A phenylalanine in a loop near the N-terminus marks this site on a bacterial rubrerythrin, beside helices that present both hydrophobic and charged side chains. The design set against it is a helical minibinder of 86 residues. All structures and outcomes here come from modelling, so each verdict on binding is a prediction and not a measurement.

Target sequence: MSELFKISEIVEMAVLIETNGEVFYNSLQESAQDAQAREVFAYLAGEEKRHKATFEKMGESLAKYQPVESYSGEYAAYMKALADDNVFTQRNVGGNLAQKATSAMEAVDMALKFEKDSILFFEGMRRFVPEKKHPTIDKMIEEEKTHIVKLKELKE

Starting binder: SPFSISEIMIILLFFRLKLAMYAQKGDEKAVEETFEQLFEFAEEVLKEIKNKEDKKKILKEISKILPGVKSDEAERLKKKLKQALS

Co-folded model of the target and the binder:
């Protein structure tokens, strides 16, 4: 498993997930009609932002990538398709998911799926990072579980 | 076996995220290298897996990586996966 993915790549993927989660919850907050739902989405956006900062700090000692400036036209379409097909990694994944929701209940179901997929990722991440980082990841997993509880309360 | 079905599902999720991450950065070489790694991994695990339901789960997860992709690498992976199902 560790040979397939570098630690720096795993940490960058975690930062990307949290960045998209912040955008997602901010978009849901902006469109929510219910005051309780707005409060929950605002709280969860703040939690994603805090988790993003934690992963950014975890990755601080890692070498930074040089960005590639542009694609060729044909290859650009291919690269865009790769980026757009992944729920976690679309540039506006939060905005795109929020726009696809046709009801408040559908928005909560999308949020629940996002939280569950994040837990799956962090459980996998635990296997790639040094044991000294496990308490940080385990705390984040427990926090994501509390997010699921808060979201389920909105369906009651 | 080096990987349980659950571990395979996590690794496939990570390949999806790695491809999307490098695609978003515009790193064509890293995307191609990641496809090669995914191809080798998929070939290895599908050769070892005997349970048809587990193969279906693996192929379904891989198909999430492929539907928006029309490259030579994606076509090679599709061909190899078809052979593994035969």
């Amino acid at each position: 498993m560790s040979e397939l993915f570098k630690i720096s790549e795993i940490v960058e993927m975690a930062v990307l997930i949290e960045t998209n989660g912040e955008v997602f919850y901010n978009s849901l907050q902006e469109s929510a009609q219910d005051a309780q739902a707005r409060e929950v989405f605002a709280y969860l956006a703040g939690e994603e932002k805090r988790h993003k900062a934690t992963f950014e700090k975890m990755g601080e000692s890692l070498a930074k990538y040089q960005p590639v400036e542009s694609y060729s036209g044909e290859y650009a379409a291919y690269m865009k398709a790769l980026a757009d097909d992944n729920v976690f990694t679309q540039r506006n994944v939060g905005g795109n998911l929020a726009q696809k929701a046709t009801s408040a209940m559908e928005a909560v179901d999308m949020a629940l799926k996002f939280e569950k997929d994040s837990i799956l990722f962090f459980e996998g991440m635990r296997r790639f990072v040094p044991e000294k980082k496990h308490p940080t990841i385990d705390k984040m997993i427990e926090e994501e579980k509390t997010h699921i509880v808060k979201l389920k309360e909105l369906k009651e | 076996s080096p990987f349980s079905i659950s571990e395979i599902m996590i690794i496939l999720l990570f390949f999806r995220l790695k491809l999307a991450m490098y695609a978003q950065k515009g790193d064509e070489k890293a995307v191609e290298e990641t496809f090669e790694q995914l191809f080798e991994f998929a070939e290895e695990v599908l050769k070892e897996i005997k349970n048809k339901e587990d193969k279906k789960k693996i192929l379904k997860e891989i198909s999430k990586i492929l539907p928006g992709v029309k490259s030579d690498e994606a076509e090679r992976l599709k061909k190899k996966l078809k052979q593994a199902l035969s």

The binder's first helix makes most of the initial contacts. Each trial changes the running best, at first the starting design, and is compared with it. Changes always refer to binder residues.

What does F14M+I62A, in the first and third helices, do? Predicted binding stays about level. Binder F14 lies among target F5, I10, F121, G124, M125 and F128. Methionine, flexible but still hydrophobic, keeps all except I10 and M125 as the pose shifts. Position 62 has no steady contact either way. The starting design remains the running best.

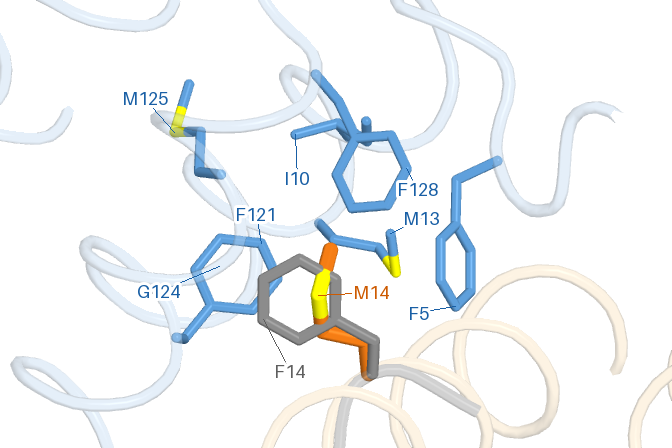
F14M is shown among target F5, F121, G124 and F128, with the old side chain gray, the new one orange and target residues blue. Dashes in these pictures mark polar contacts in a single prediction; the text goes by what most predictions agree on, which may be fewer bonds.

How does F35R+V69S+K70R fare, in the second helix and a later loop? It too is neutral in the prediction, and is not kept. Binder F35 and V69 rest against target Y78, whereas R35 only grazes it and neither S69 nor R70 holds a steady contact. Packing on that tyrosine appears dispensable.

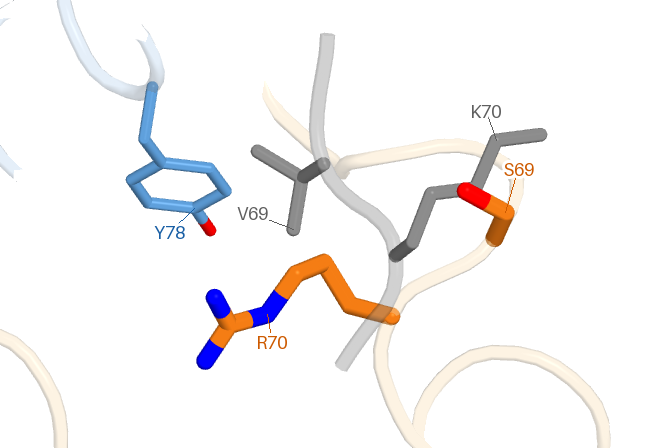
V69S and K70R appear near target Y78, with the old binder laid onto the new pose.

What follows from I10T+F15D in the first helix? The pair is predicted to diminish binding. Binder I10 and F15 cover target G124 and F5, respectively. With polar replacements the binder docks differently, T10 hydrogen bonding to target N20 and D15 forming a salt bridge with target R91. The new polar links apparently cannot repay the lost hydrophobic fit.

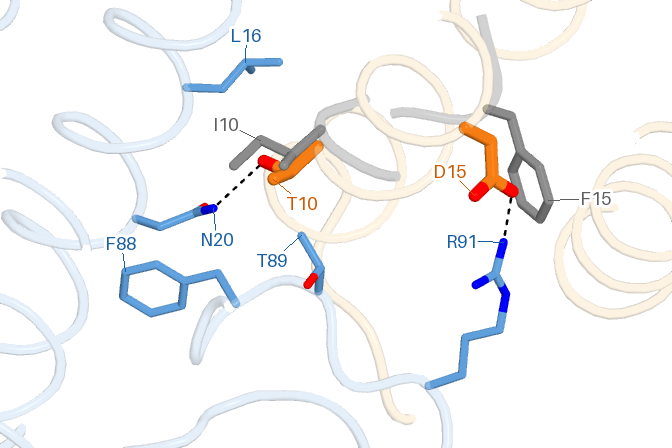
I10T and F15D are drawn with target N20, F88 and R91, the old binder overlaid on the new pose.

And F15E+E28Y+F35L, across the first two helices? The result is a predicted loss. The pose shifts, position 28 trades target Y75 for M79 and K80, and L35 only brushes target M79 and L82. Binder E15 still lies against target F5, but a charge is a poor substitute for a ring there, which may contribute.

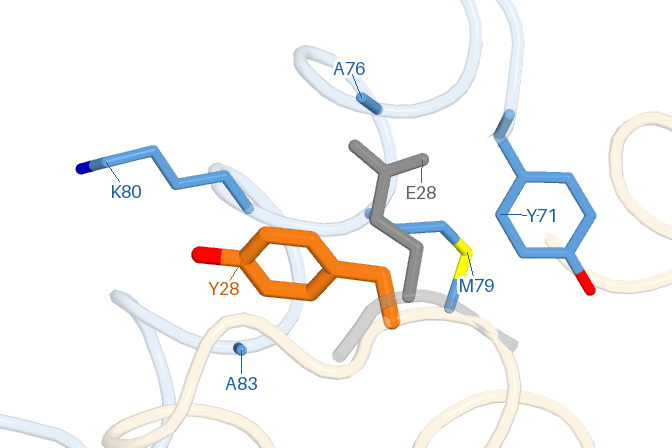
E28Y is shown near target M79 and K80, with the old binder laid onto the new pose.

Where does F15Q+K18G, in the first helix, lead? It brings a large predicted loss, with no reliable pose. Both original side chains touch target F5, and binder K18 also hydrogen bonds to the backbone of target L4 and forms a salt bridge with target E9. Glycine can do none of this and tends to destabilize helices, though the glutamine may share the blame.

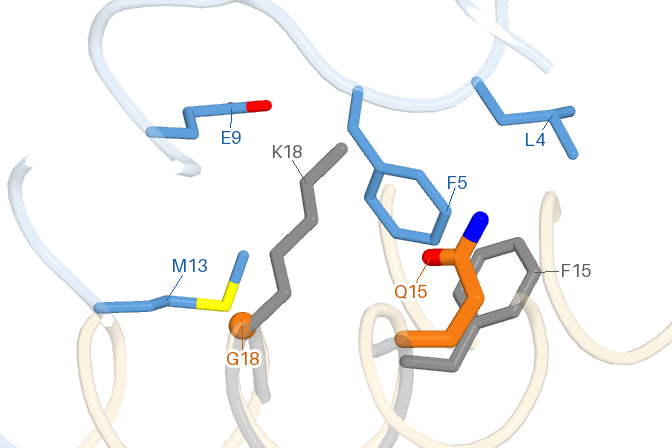
K18G and F15Q appear beside target L4, F5, E9 and M13, with the variant laid onto the earlier pose.

What about S6R+Q24L, toward opposite ends of the first helix? This is predicted to boost binding. Binder S6 has no steady partner, but arginine reaches target E123 to form a salt bridge. Binder Q24 only skims the surface, while leucine settles against target L16, M79 and R91. Either the charge pairing or the added hydrophobic burial could be responsible. Both changes enter the running best.

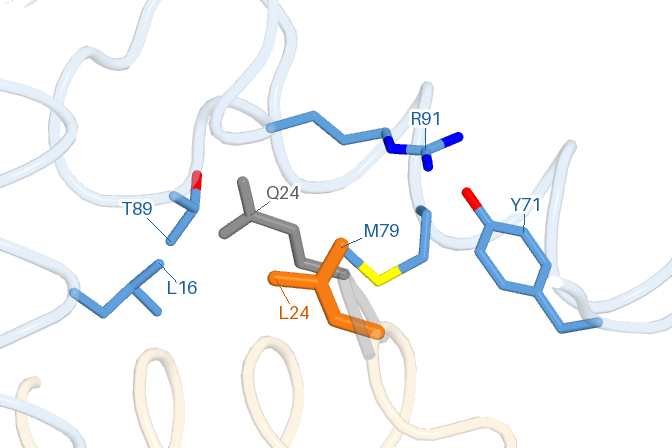
Q24L is shown with target L16, Y71, M79, T89 and R91.

How does the new running best respond to F15P+E32D, in the first and second helices? A large loss is predicted, and no pose can be trusted. Binder F15 now lies on target L4 and F5, while E32 has no steady contact. Proline removes the ring and a backbone hydrogen bond within the main binding helix, making it the likelier cause.

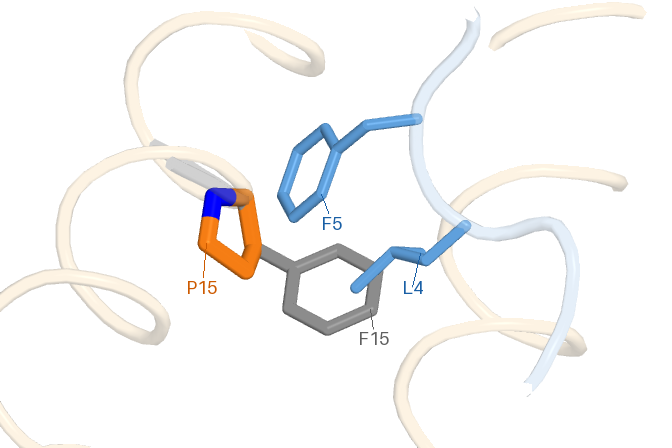
F15P is drawn beside target L4 and F5.

What comes of K18G+E28R, in those same helices? Predicted binding diminishes sharply. Binder R28 gains a contact with target Y75, but G18 gives up the hydrogen bond to target L4 and the salt bridge to target E9. Binder I11 and F15 also leave target F5. Two large losses now involve K18G, suggesting the lysine anchors this region, though neither isolates it.

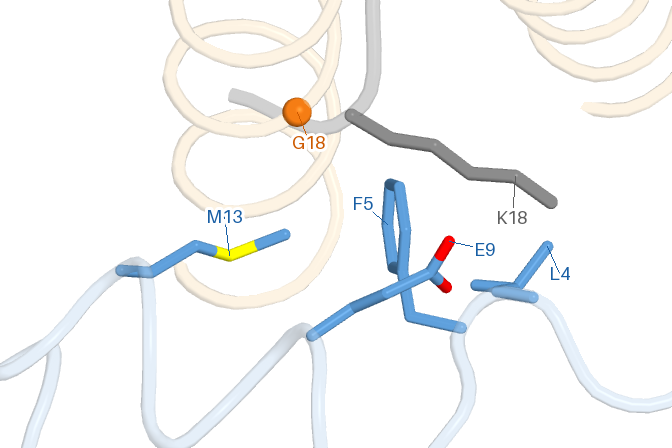
K18G is shown with target L4, F5, E9 and M13.

What is the effect of F14W+E32D, again in the first two helices? It is a large predicted loss. Tryptophan meets nearly the same target residues as phenylalanine, swapping M13 for M125, but binder I10 loses target G124 and binder L13 loses target L120. The bigger ring may wedge the helix away. Position 32 still has no steady contact, yet E32D features in two large losses and cannot be cleared.

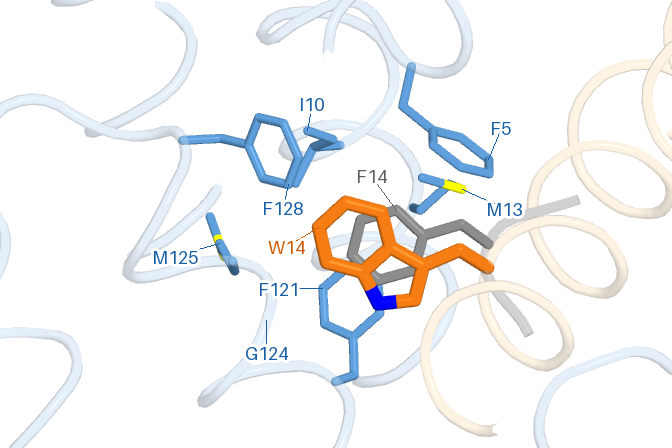
F14W appears among target F5, I10, F121, G124, M125 and F128.

What happens with F14M+V69F, in the first helix and the later loop? The prediction hardly moves, and neither change is kept. Binder M14 holds target F5, F121, G124 and F128 while releasing I10 and M13. Binder F69 gains target Y78, which valine no longer touches steadily. Methionine again looks tolerated, and Y78 seems to offer little.

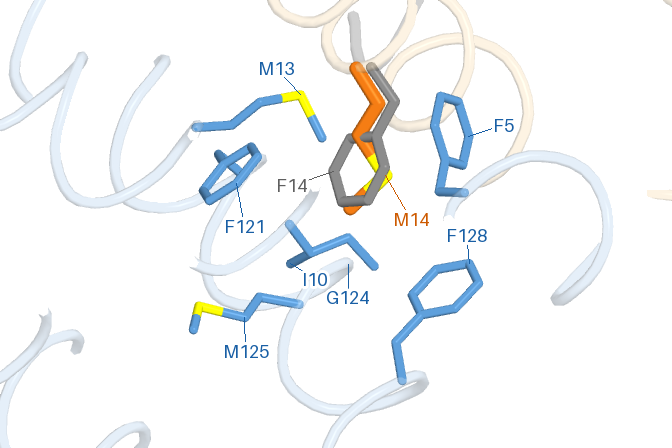
F14M is drawn with target F5, I10, M13, F121, G124, M125 and F128.

How about F14M+F15L+L19F, all in the first helix? Together they give a predicted gain and join the running best. Binder M14 keeps most of phenylalanine's partners, and L15 still covers target F5, though no longer L4. Where binder L19 just reaches target Y78 and L82, the larger F19 packs against both. Since F14M appears in two neutral trials, the other changes or the combination may explain the gain.

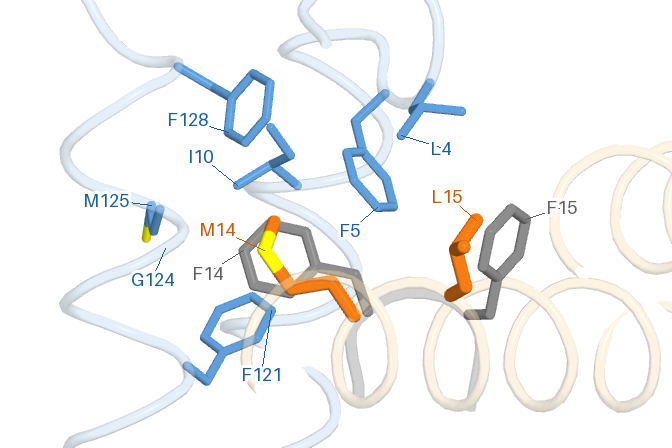
F14M and F15L are shown near target L4, F5, I10, F121, G124 and F128.

What does L17V+L59V bring, in the first and third helices? Binding gets a predicted boost, and both are carried forward. The shorter binder V17 retains target M13, I17 and F121 but lets go of F88 and T89. Position 59 has no steady contact before or after. Binder K18 gains target M13 and binder K25 gains target Y71, so a smaller side chain may let the helix seat better.

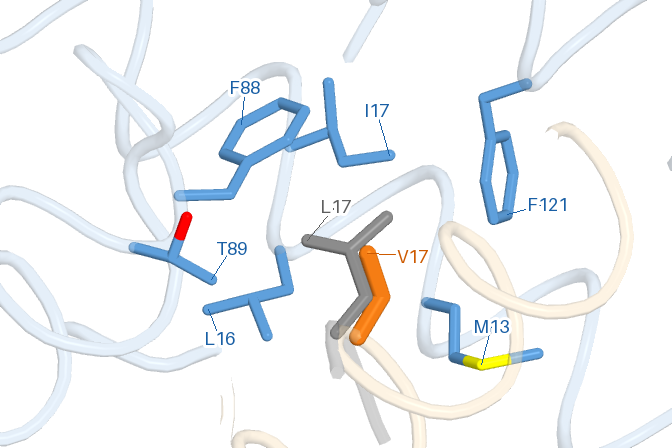
L17V is shown with target M13, I17, F88, T89 and F121.

How do the charge reversals E61K+E73K, in the third and fourth helices, turn out? They are predicted to diminish binding. Neither position touches the target steadily, with either charge. Binder K25 loses target Y71 while other contacts form, so the contacts offer no clear explanation.

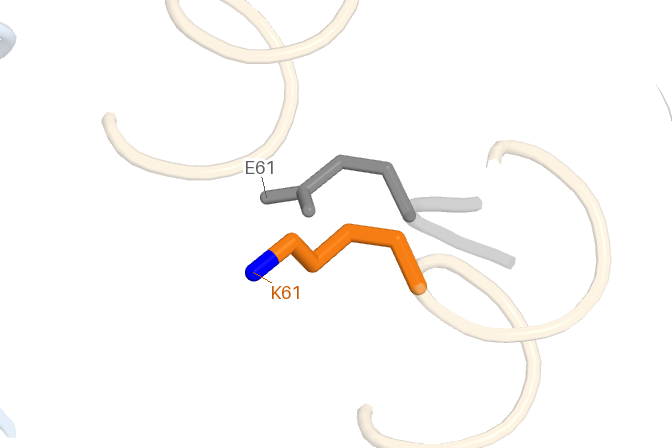
E61K is shown with no target residue close enough to draw.

What of F3Y+A20T+E61K, in the opening loop and the first and third helices? A predicted loss results. Binder Y3 newly reaches target M1, and T20 presses on target L16, M79 and T89, where alanine only grazes the first two. Binder K61, unlike the glutamate, comes close to target K113, a like charge. Repulsion or crowding may outweigh the added contacts.

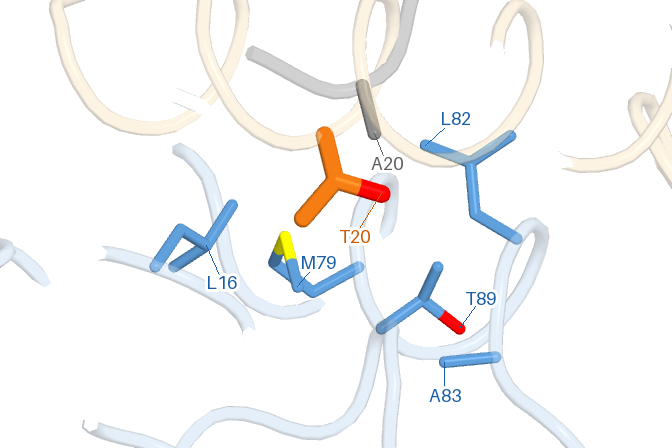
A20T is drawn with target L16, M79, L82, A83 and T89.

What does A20T+L46V do, in the first and second helices? This pair is predicted to diminish binding. Threonine again makes fuller contact than alanine, here with target L16 and T89, while position 46 has no steady partner either way. Binder L13, V17 and L24 lose target L120, F121 and Y75, respectively. A branched residue at 20 may prop the helix up, although L46V could disturb the binder's own fold.

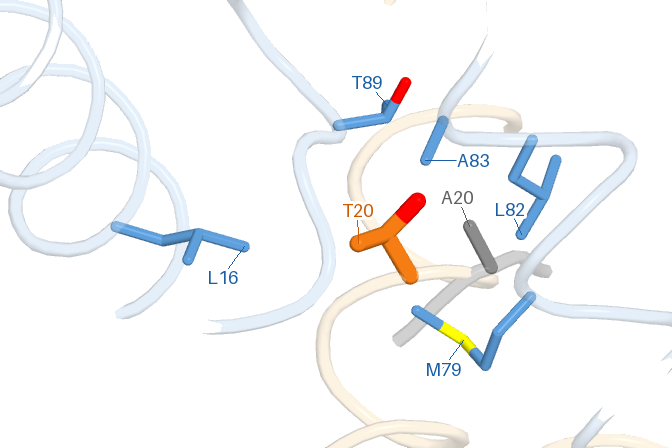
A20T appears beside target L16, M79 and T89.

How does E7D+M14A, in the first helix, compare? The predicted loss is large. Binder D7 preserves the salt bridge to target R127. Alanine at 14 keeps target F5 and F121 but loses I10, G124 and F128, and the pose shifts. An underfilled hydrophobic pocket is the more plausible cause.

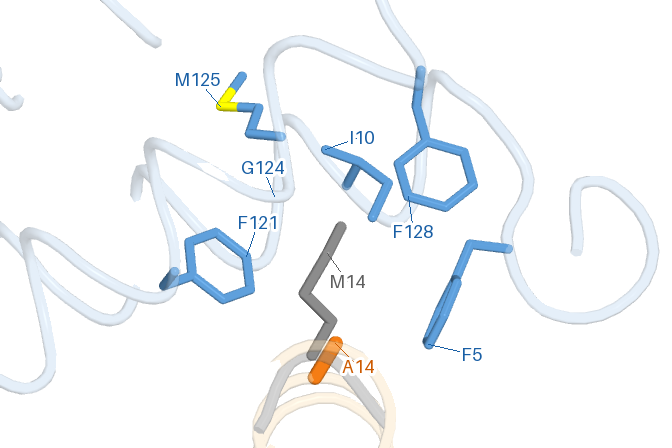
M14A is shown among target F5, I10, F121, G124, M125 and F128.

The best design overall carries S6R+F14M+F15L+L17V+L19F+Q24L+L59V. It shows a large predicted gain over the start, and its interface is modelled with confidence.

Final binder: SPFSIREIMIILLMLRVKFAMYALKGDEKAVEETFEQLFEFAEEVLKEIKNKEDKKKIVKEISKILPGVKSDEAERLKKKLKQALS

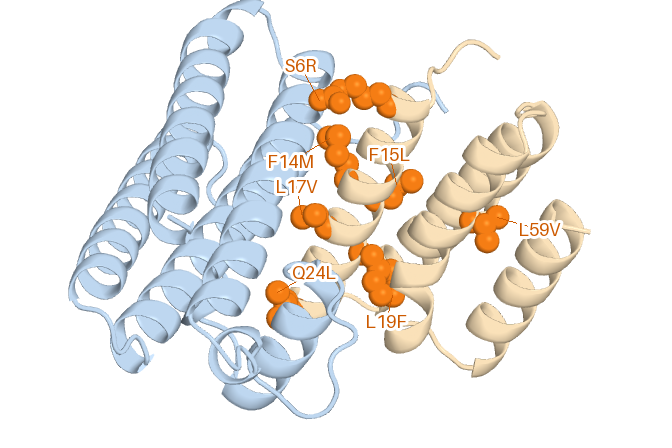
The final complex shows the target in pale blue, the binder in pale orange and side chains that differ from the start as orange spheres.

The predictions favor one long binder helix with a hydrophobic middle and matched charges alongside. Position 14 suits methionine or phenylalanine, lying among target F5, F121 and F128, and position 15 suits leucine or phenylalanine against target F5. Binder L13 and a compact V17 meet target F121, F19 covers target L82, and L24 rests on target L16 and M79. Around them, binder R6, E7, K18 and K25 pair with target E123, R127, E9 and E12, respectively, with K18 also bonding to the backbone of target L4.

The predictions disfavor designs with alanine or tryptophan at binder position 14, polar residues or proline at 15, glycine at 18, threonine at 20, aspartate at 32 or lysine at 61, although each was tried only alongside other changes. Added contacts do not by themselves bring a predicted gain, and the favored side chains seem to be those that fit without unseating the helix.